The difficulty of this site was that it was mostly greasy but not entirely so. Leucines, prolines and a phenylalanine offered surfaces to cover, while asparagines and exposed loop backbone between them needed hydrogen-bonding partners. A binder had to bury the first group without stranding the second. The target was the alkane oxidation protein activator PraB from Rhodanobacteraceae, possibly only one domain of it, and the binder was a nanobody.

Target sequence: MNGKNVLRLAASLLMIGSIHAHATKIGPAGSPFSATGTMVMRASGAAPTCNVTLSGVVLPDGSQAVINSVSVSGGLLCGNAKVKGLPWSIQAISPWSAFINGVAFDVPPFSRCGPATVNAQWNNNTNTLSVVRQPLGGNCTMETLSISPNPAFIFSDNVPAAATP

Starting binder sequence: QVQLVESGGGLVQAGGSLRLSCAASGFIFPIKVVYWYRQAPGKEREWVAAISMRKPEDEYADSVKGRFTISRDNAKNTVYLQMNSLKPEDTAVYYCYVKRRGSYWGQGTQVTVSA

Structures and binding effects alike were computed here, never measured. Residues are numbered sequentially along each chain as shown, not by an antibody scheme.

On the target, the site was made of loops carrying Ser44 to Ala46, Gly74 to Leu77, Asn80, Lys82, Pro108, Pro109 and Asn139, with Phe110 on a strand. In the starting model, the binder's Val33, Ala50, Glu57 and Glu59 gathered around target Leu76. Its Tyr35 reached Leu76, Leu77 and Asn80, and Trp47 covered Ala46 and Leu77. Tyr37, Arg45, Tyr97 and Trp105 lay along the stretch from Pro108 to Phe110, and Glu44 hydrogen-bonded to Asn139.

## Mutant 1: Y35N/E59N

Both edits replaced binder side chains that hydrogen-bonded to the backbone of target Leu76. Tyr35, in CDR1, also packed against Leu77 and Asn80; Glu59, in CDR2, also packed against Gly75 and Leu76.

Flag on Y35N/E59N: a large predicted loss of affinity, so the starting design remained the best design so far. The model gave no reliable placement for either asparagine. Asparagine is shorter than both residues it replaced, and probably could not span the same distances. The two effects cannot be separated.

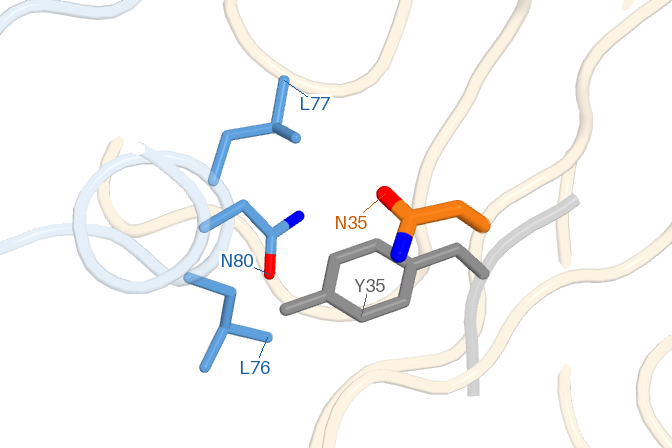
Close-up of Y35N, with the old side chain in gray, the new one in orange, and target residues Leu76, Leu77 and Asn80 in blue. Here and below, any dashes link polar atoms that lie close in one sampled model; some don't hold up in repeat predictions, and the text doesn't count them.

## Mutant 2: E59I

This edit changed Glu59 alone, exchanging an acid for a branched hydrocarbon. Glu59 packed against target Gly75 and Leu76 and hydrogen-bonded to the Leu76 backbone.

With E59I in the binder, affinity for the target was predicted to fall, and the edit was not kept. The new contacts could not be placed with confidence. Isoleucine might seem a natural neighbor for a leucine, but its side chain cannot hydrogen-bond, which likely left the Leu76 backbone without its partner.

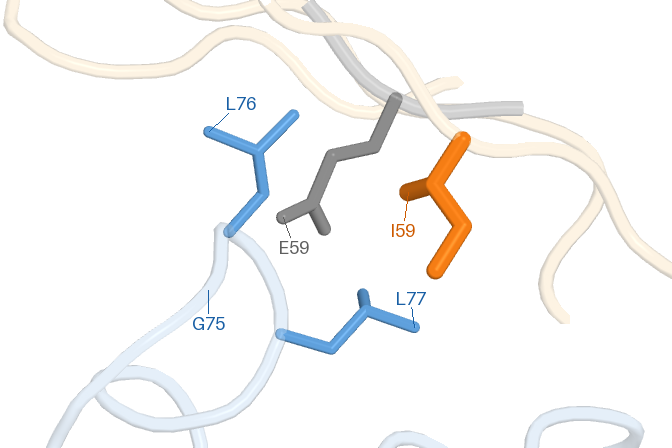
Close-up of E59I beside target residues Gly75, Leu76 and Leu77.

## Mutant 3: I51Y/K99V

Ile51, in CDR2, made only marginal contact with target Leu76. Lys99, in CDR3, came close to target Asn80 and Lys82 without settling firmly on either.

A binder taking on I51Y/K99V was predicted to have its engagement with the target severely impaired, and the best design so far was unchanged. Neither new side chain had a trustworthy position. Tyrosine is much bulkier than isoleucine and may have been too large for its place, but the pair does not show which edit did the harm.

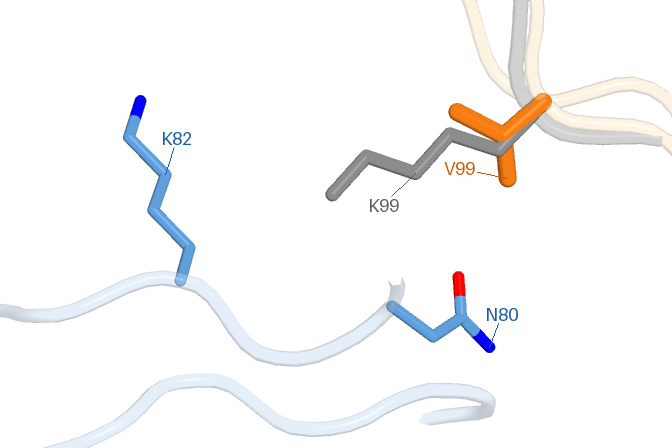
Close-up of K99V, laid onto the earlier design's pose, near target residues Asn80 and Lys82.

## Mutant 4: S52M/E59I

E59I returned, now joined by S52M. Ser52, in CDR2, only grazed target Leu76, whereas Glu59 held the packing and backbone hydrogen bond already described.

With S52M/E59I applied, binding was presumably much reduced, by prediction, and the starting design still stood. No dependable contacts emerged for either residue. Because E59I alone had already been predicted to weaken binding, its missing hydrogen bond probably contributed; the longer methionine may have added to the damage.

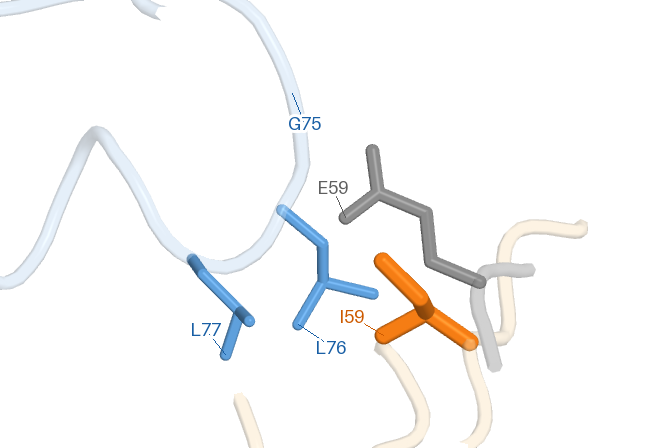
Close-up of E59I, from the mutant that also carried S52M, with target residues Gly75, Leu76 and Leu77.

## Mutant 5: D58T/K99L/S103N

Asp58, in CDR2, lightly touched target Leu76. Lys99 hovered near target Asn80 and Lys82, and Ser103, also in CDR3, had no steady target contact.

D58T/K99L/S103N was predicted to favor complex formation, and all three edits were carried forward in a new best design so far. Leu99 packed against target Asn80 and Pro108, Asn103 came lightly against Pro108, and Thr58 kept its slight contact with Leu76. Elsewhere, Tyr35 gained a hydrogen bond to Asn80 and Tyr97 packed on Pro109, while Trp47 lost its backbone hydrogen bond to Ser44. Removing a positive charge near target Lys82 and placing a nonpolar side chain on a proline plausibly helped, though the three edits were never tested apart.

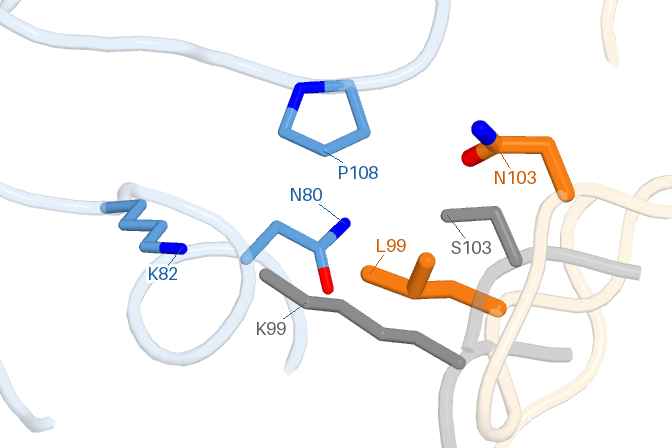
Close-up of K99L and S103N with target residues Asn80, Lys82 and Pro108.

## Mutant 6: Y97L

Tyr97, in CDR3, packed against target Pro109. The edit kept a nonpolar side chain there but removed the aromatic ring.

Flag on Y97L: a possible loss of affinity, by prediction, so Tyr97 was retained. Leu97 still packed on Pro109. Tyr37 newly reached Phe110, Trp47 recovered its backbone hydrogen bond to Ser44, and Asn103 packed on Pro109. These gains do not explain the decline; the inference is that an aromatic ring covers this proline better than leucine does.

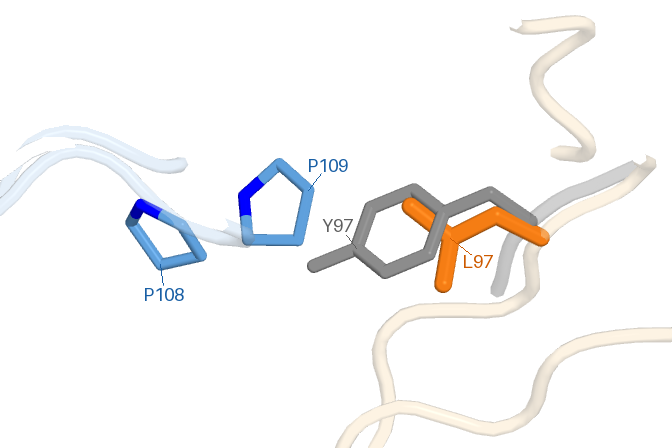
Close-up of Y97L beside target residues Pro108 and Pro109.

## Mutant 7: T58F/E59T/N103W

Thr58 touched target Leu76 slightly, Glu59 packed on Gly75 and Leu76 and bonded to the Leu76 backbone, and Asn103 sat lightly against Pro108. Two of the edits introduced large aromatic rings, and the third shortened the acid.

With T58F/E59T/N103W in the binder, predicted affinity for the target fell sharply, and none of the edits was kept. The model could not settle any of the three side chains. Threonine can hydrogen-bond but is shorter than glutamate, so it may not have reached the Leu76 backbone; the two added rings could equally have caused crowding.

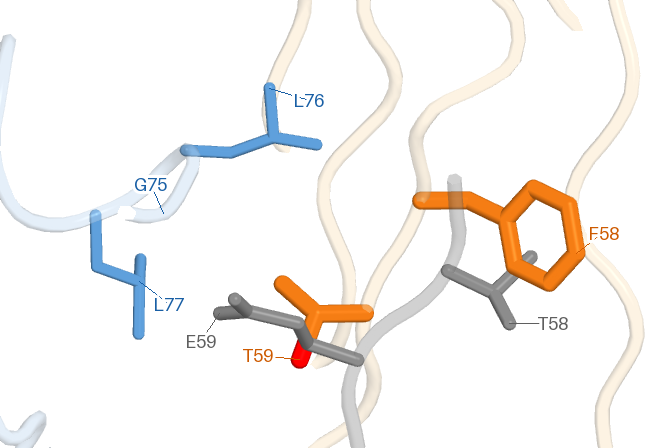
Close-up of T58F and E59T with target residues Gly75, Leu76 and Leu77.

## Mutant 8: L99Y

Leu99, brought in by mutant 5, packed against target Asn80 and Pro108. This single edit replaced it with a larger aromatic residue carrying a hydroxyl.

The binder's engagement with the target was predicted to be enhanced by L99Y, and Tyr99 became part of the best design so far. It packed against the same two residues, Asn80 and Pro108, so the listed contacts alone do not account for the gain. A likely reason is that an aromatic ring offers proline a broader surface than leucine.

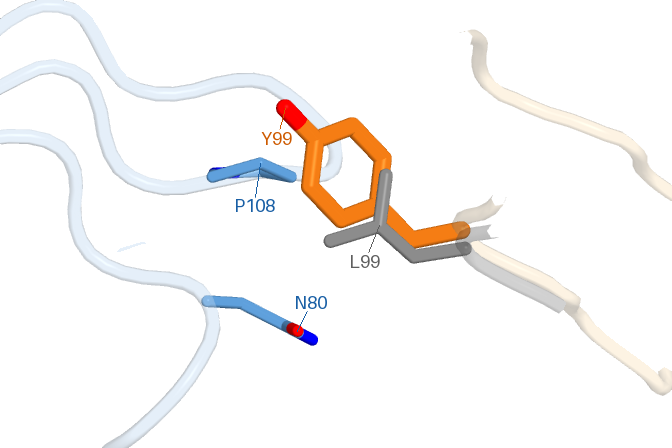
Close-up of L99Y against target residues Asn80 and Pro108.

## Mutant 9: Y35W/E57W

Tyr35 now hydrogen-bonded to both the Leu76 backbone and Asn80 of the target while packing on Leu77. Glu57, in CDR2, packed on Leu76. Both became tryptophan.

With Y35W/E57W applied, binding was presumably much reduced, according to the prediction, and the edits were dropped. Neither tryptophan had a clear position. Tryptophan is larger than tyrosine and lacks its hydroxyl, so Y35W probably sacrificed hydrogen bonding, but E57W may share the blame.

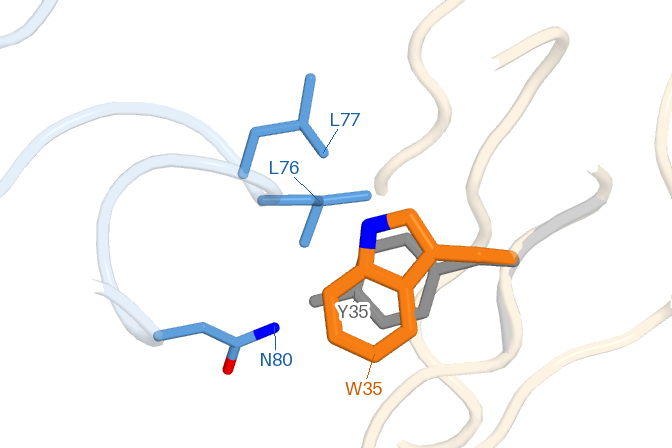
Close-up of Y35W, laid onto the earlier design's pose, with target residues Leu76, Leu77 and Asn80.

## Mutant 10: E57K/G102R

Glu57 packed against target Leu76, while Gly102, in CDR3, had no steady target contact. Each edit introduced a positive charge, and E57K also removed a negative one.

E57K/G102R was predicted to favor complex formation, and both edits joined the best design so far. Lys57 still packed on Leu76, as its long hydrocarbon stem would allow, and Arg102 still had no steady contact. The contacts do not explain the improvement, nor which edit supplied it.

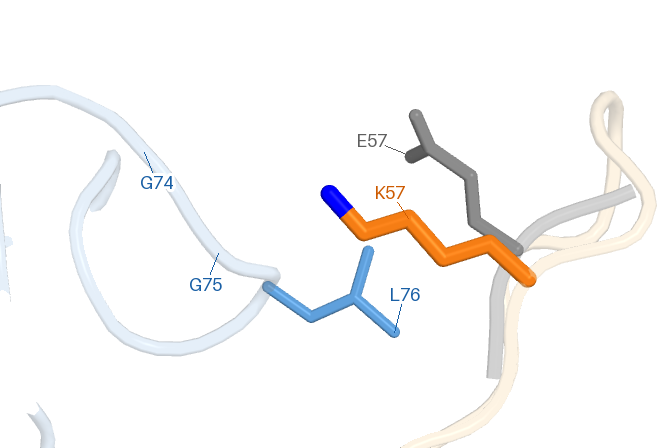
Close-up of E57K near target residues Gly74, Gly75 and Leu76.

## Mutant 11: Y97R

Tyr97 was edited again, this time to a long, charged side chain. It still packed on target Pro109, and neighboring Asn103 by now hydrogen-bonded to the Pro109 backbone.

Flag on Y97R: a large possible loss of affinity, by prediction, leaving the best design so far as it was. Arg97 hydrogen-bonded to Asn80 but no longer packed on Pro109, and Asn103 lost its hydrogen bond. One new polar contact probably could not repay the loss of an aromatic ring from the proline surface.

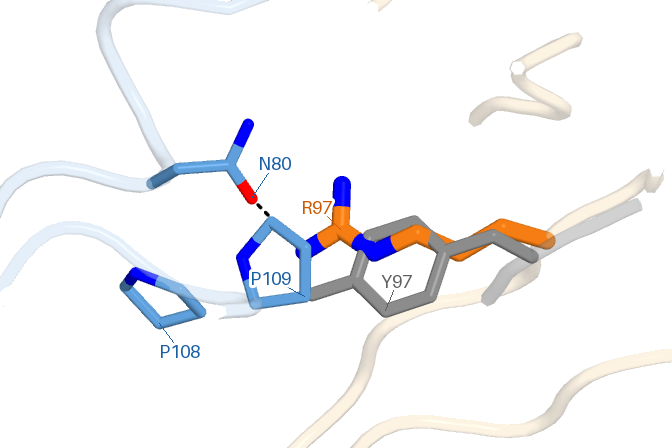
Close-up of Y97R with target residues Asn80, Pro108 and Pro109.

## Mutant 12: E59M/Y99L

Glu59 held its packing on target Gly75 and Leu76 and its hydrogen bond to the Leu76 backbone. Tyr99 packed on Asn80 and Pro108; Y99L returned that position to leucine.

With E59M/Y99L in the binder, affinity was predicted to fall steeply, and both original residues stayed. No confident contacts were available for either replacement. Methionine has length but no acid group, so the hydrogen bond to Leu76 was probably lost, with the missing Tyr99 ring a possible second cost.

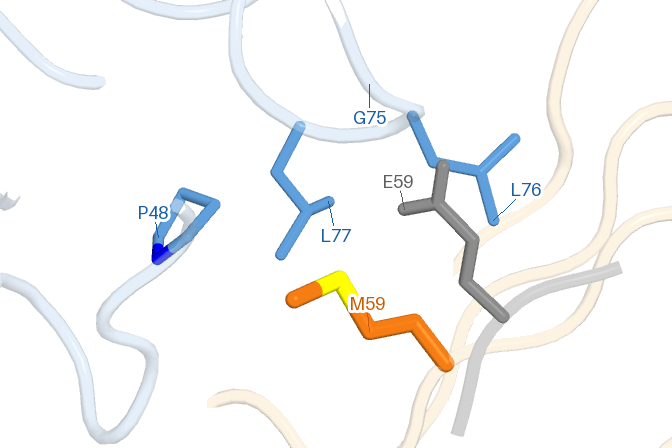
Close-up of E59M with target residues Pro48, Gly75, Leu76 and Leu77.

## Mutant 13: I51R/N103L

Ile51 remained in marginal contact with target Leu76. Asn103 both packed on Pro109 and hydrogen-bonded to its backbone.

A binder carrying I51R/N103L was predicted to have its engagement with the target strongly impaired, so neither edit advanced. Arg51 still only brushed Leu76. Leu103 kept the packing on Pro109, but its side chain could not hydrogen-bond. Tyr97 gained Phe110, while Tyr99 lost Asn80 and Trp105 lost Pro109. The missing Asn103 hydrogen bond is a plausible contributor, though I51R cannot be excluded.

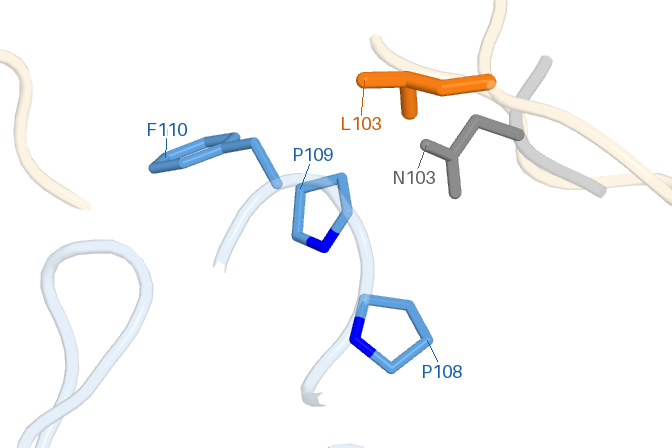
Close-up of N103L with target residues Pro108, Pro109 and Phe110.

## Mutant 14: Y35W/A50P/K57P

Tyr35 supplied hydrogen bonds to the Leu76 backbone and Asn80 and packed on Leu77. Ala50 and Lys57, both in CDR2, packed on Leu76.

With Y35W/A50P/K57P applied, binding was presumably much reduced in the prediction, and the best design so far was kept. None of the new side chains could be placed reliably. Proline restricts the backbone, so two in CDR2 may have disturbed the loop, while Y35W again removed a hydroxyl. The combination does not assign the loss.

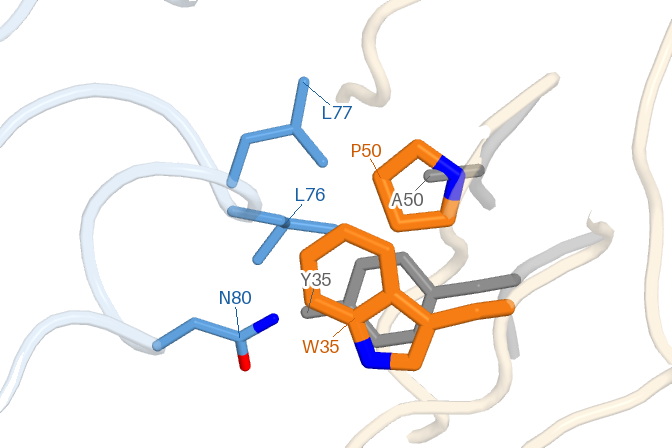
Close-up of Y35W and A50P with target residues Leu76, Leu77 and Asn80.

## Mutant 15: E59A

Only Glu59 changed, and with it the packing on target Gly75 and Leu76 and the hydrogen bond to the Leu76 backbone were at stake. Alanine cut the side chain back to a single methyl group.

E59A was predicted to disfavor complex formation strongly, and Glu59 stayed. The model offered no dependable new contacts. Alanine has neither the reach nor the polar group of glutamate, which likely explains the loss.

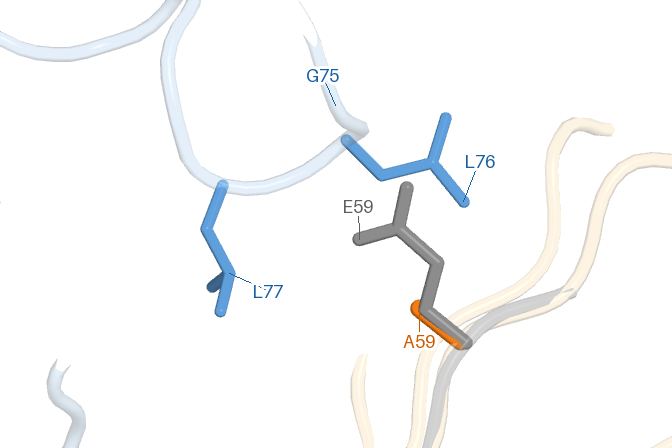
Close-up of E59A, laid onto the earlier design's pose, with target residues Gly75, Leu76 and Leu77.

## The final design

The overall best was the design from mutant 10, carrying E57K, D58T, K99Y, G102R and S103N relative to the start. Its predicted binding was far better than that of the starting design, and its modelled interface was confident.

Final binder sequence: QVQLVESGGGLVQAGGSLRLSCAASGFIFPIKVVYWYRQAPGKEREWVAAISMRKPKTEYADSVKGRFTISRDNAKNTVYLQMNSLKPEDTAVYYCYVYRRRNYWGQGTQVTVSA

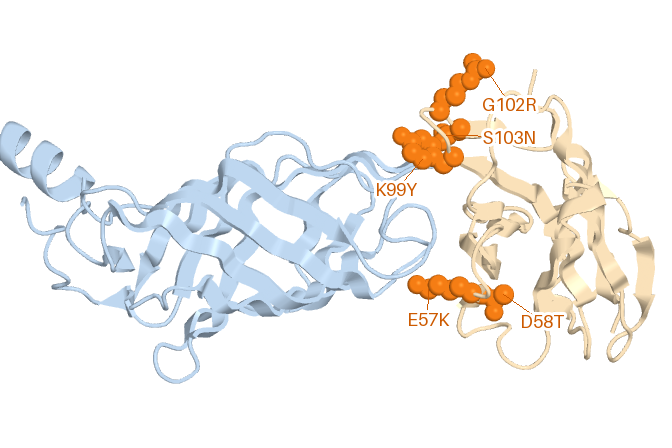
The whole final complex, with the target in pale blue, the binder in pale orange, and the side chains that differ from the start as orange spheres.

## What this target wants from a binder

The predictions favor a binder that meets target Leu76 with both packing and a hydrogen bond. Glu59 is the clearest case: isoleucine and alanine each weakened predicted binding on their own, and asparagine, threonine and methionine appeared only in losing combinations. A side chain with glutamate's length and acid group is the one to keep. Tyr35 appears to need both its ring and its hydroxyl, serving Leu76, Leu77 and Asn80, although its asparagine and tryptophan replacements were always tested with other edits.

Against Pro108 and Pro109, the predictions favor aromatic side chains. Tyr97 outperformed leucine and arginine in single edits, and Tyr99 improved on leucine. At position 103, asparagine could pack on Pro109 and hydrogen-bond to its backbone; leucine and tryptophan fared badly, but only in company.

Around CDR2, caution is the better guide. Lys57 kept its packing on Leu76, though its benefit is not separated from that of Arg102, which made no steady contact. Large residues at 51, 57 or 58, and prolines at 50 and 57, appeared only in losing combinations, so they are best avoided without being individually condemned. Val33, Tyr37, Glu44, Arg45, Trp47 and Trp105 were never varied; their modelled contacts are a reason to preserve them, not proof that they are optimal.

The broader lesson is that a greasy site does not simply reward more grease. The predictions favor rings over the prolines and well-placed polar groups where the target's backbone and asparagines need partners.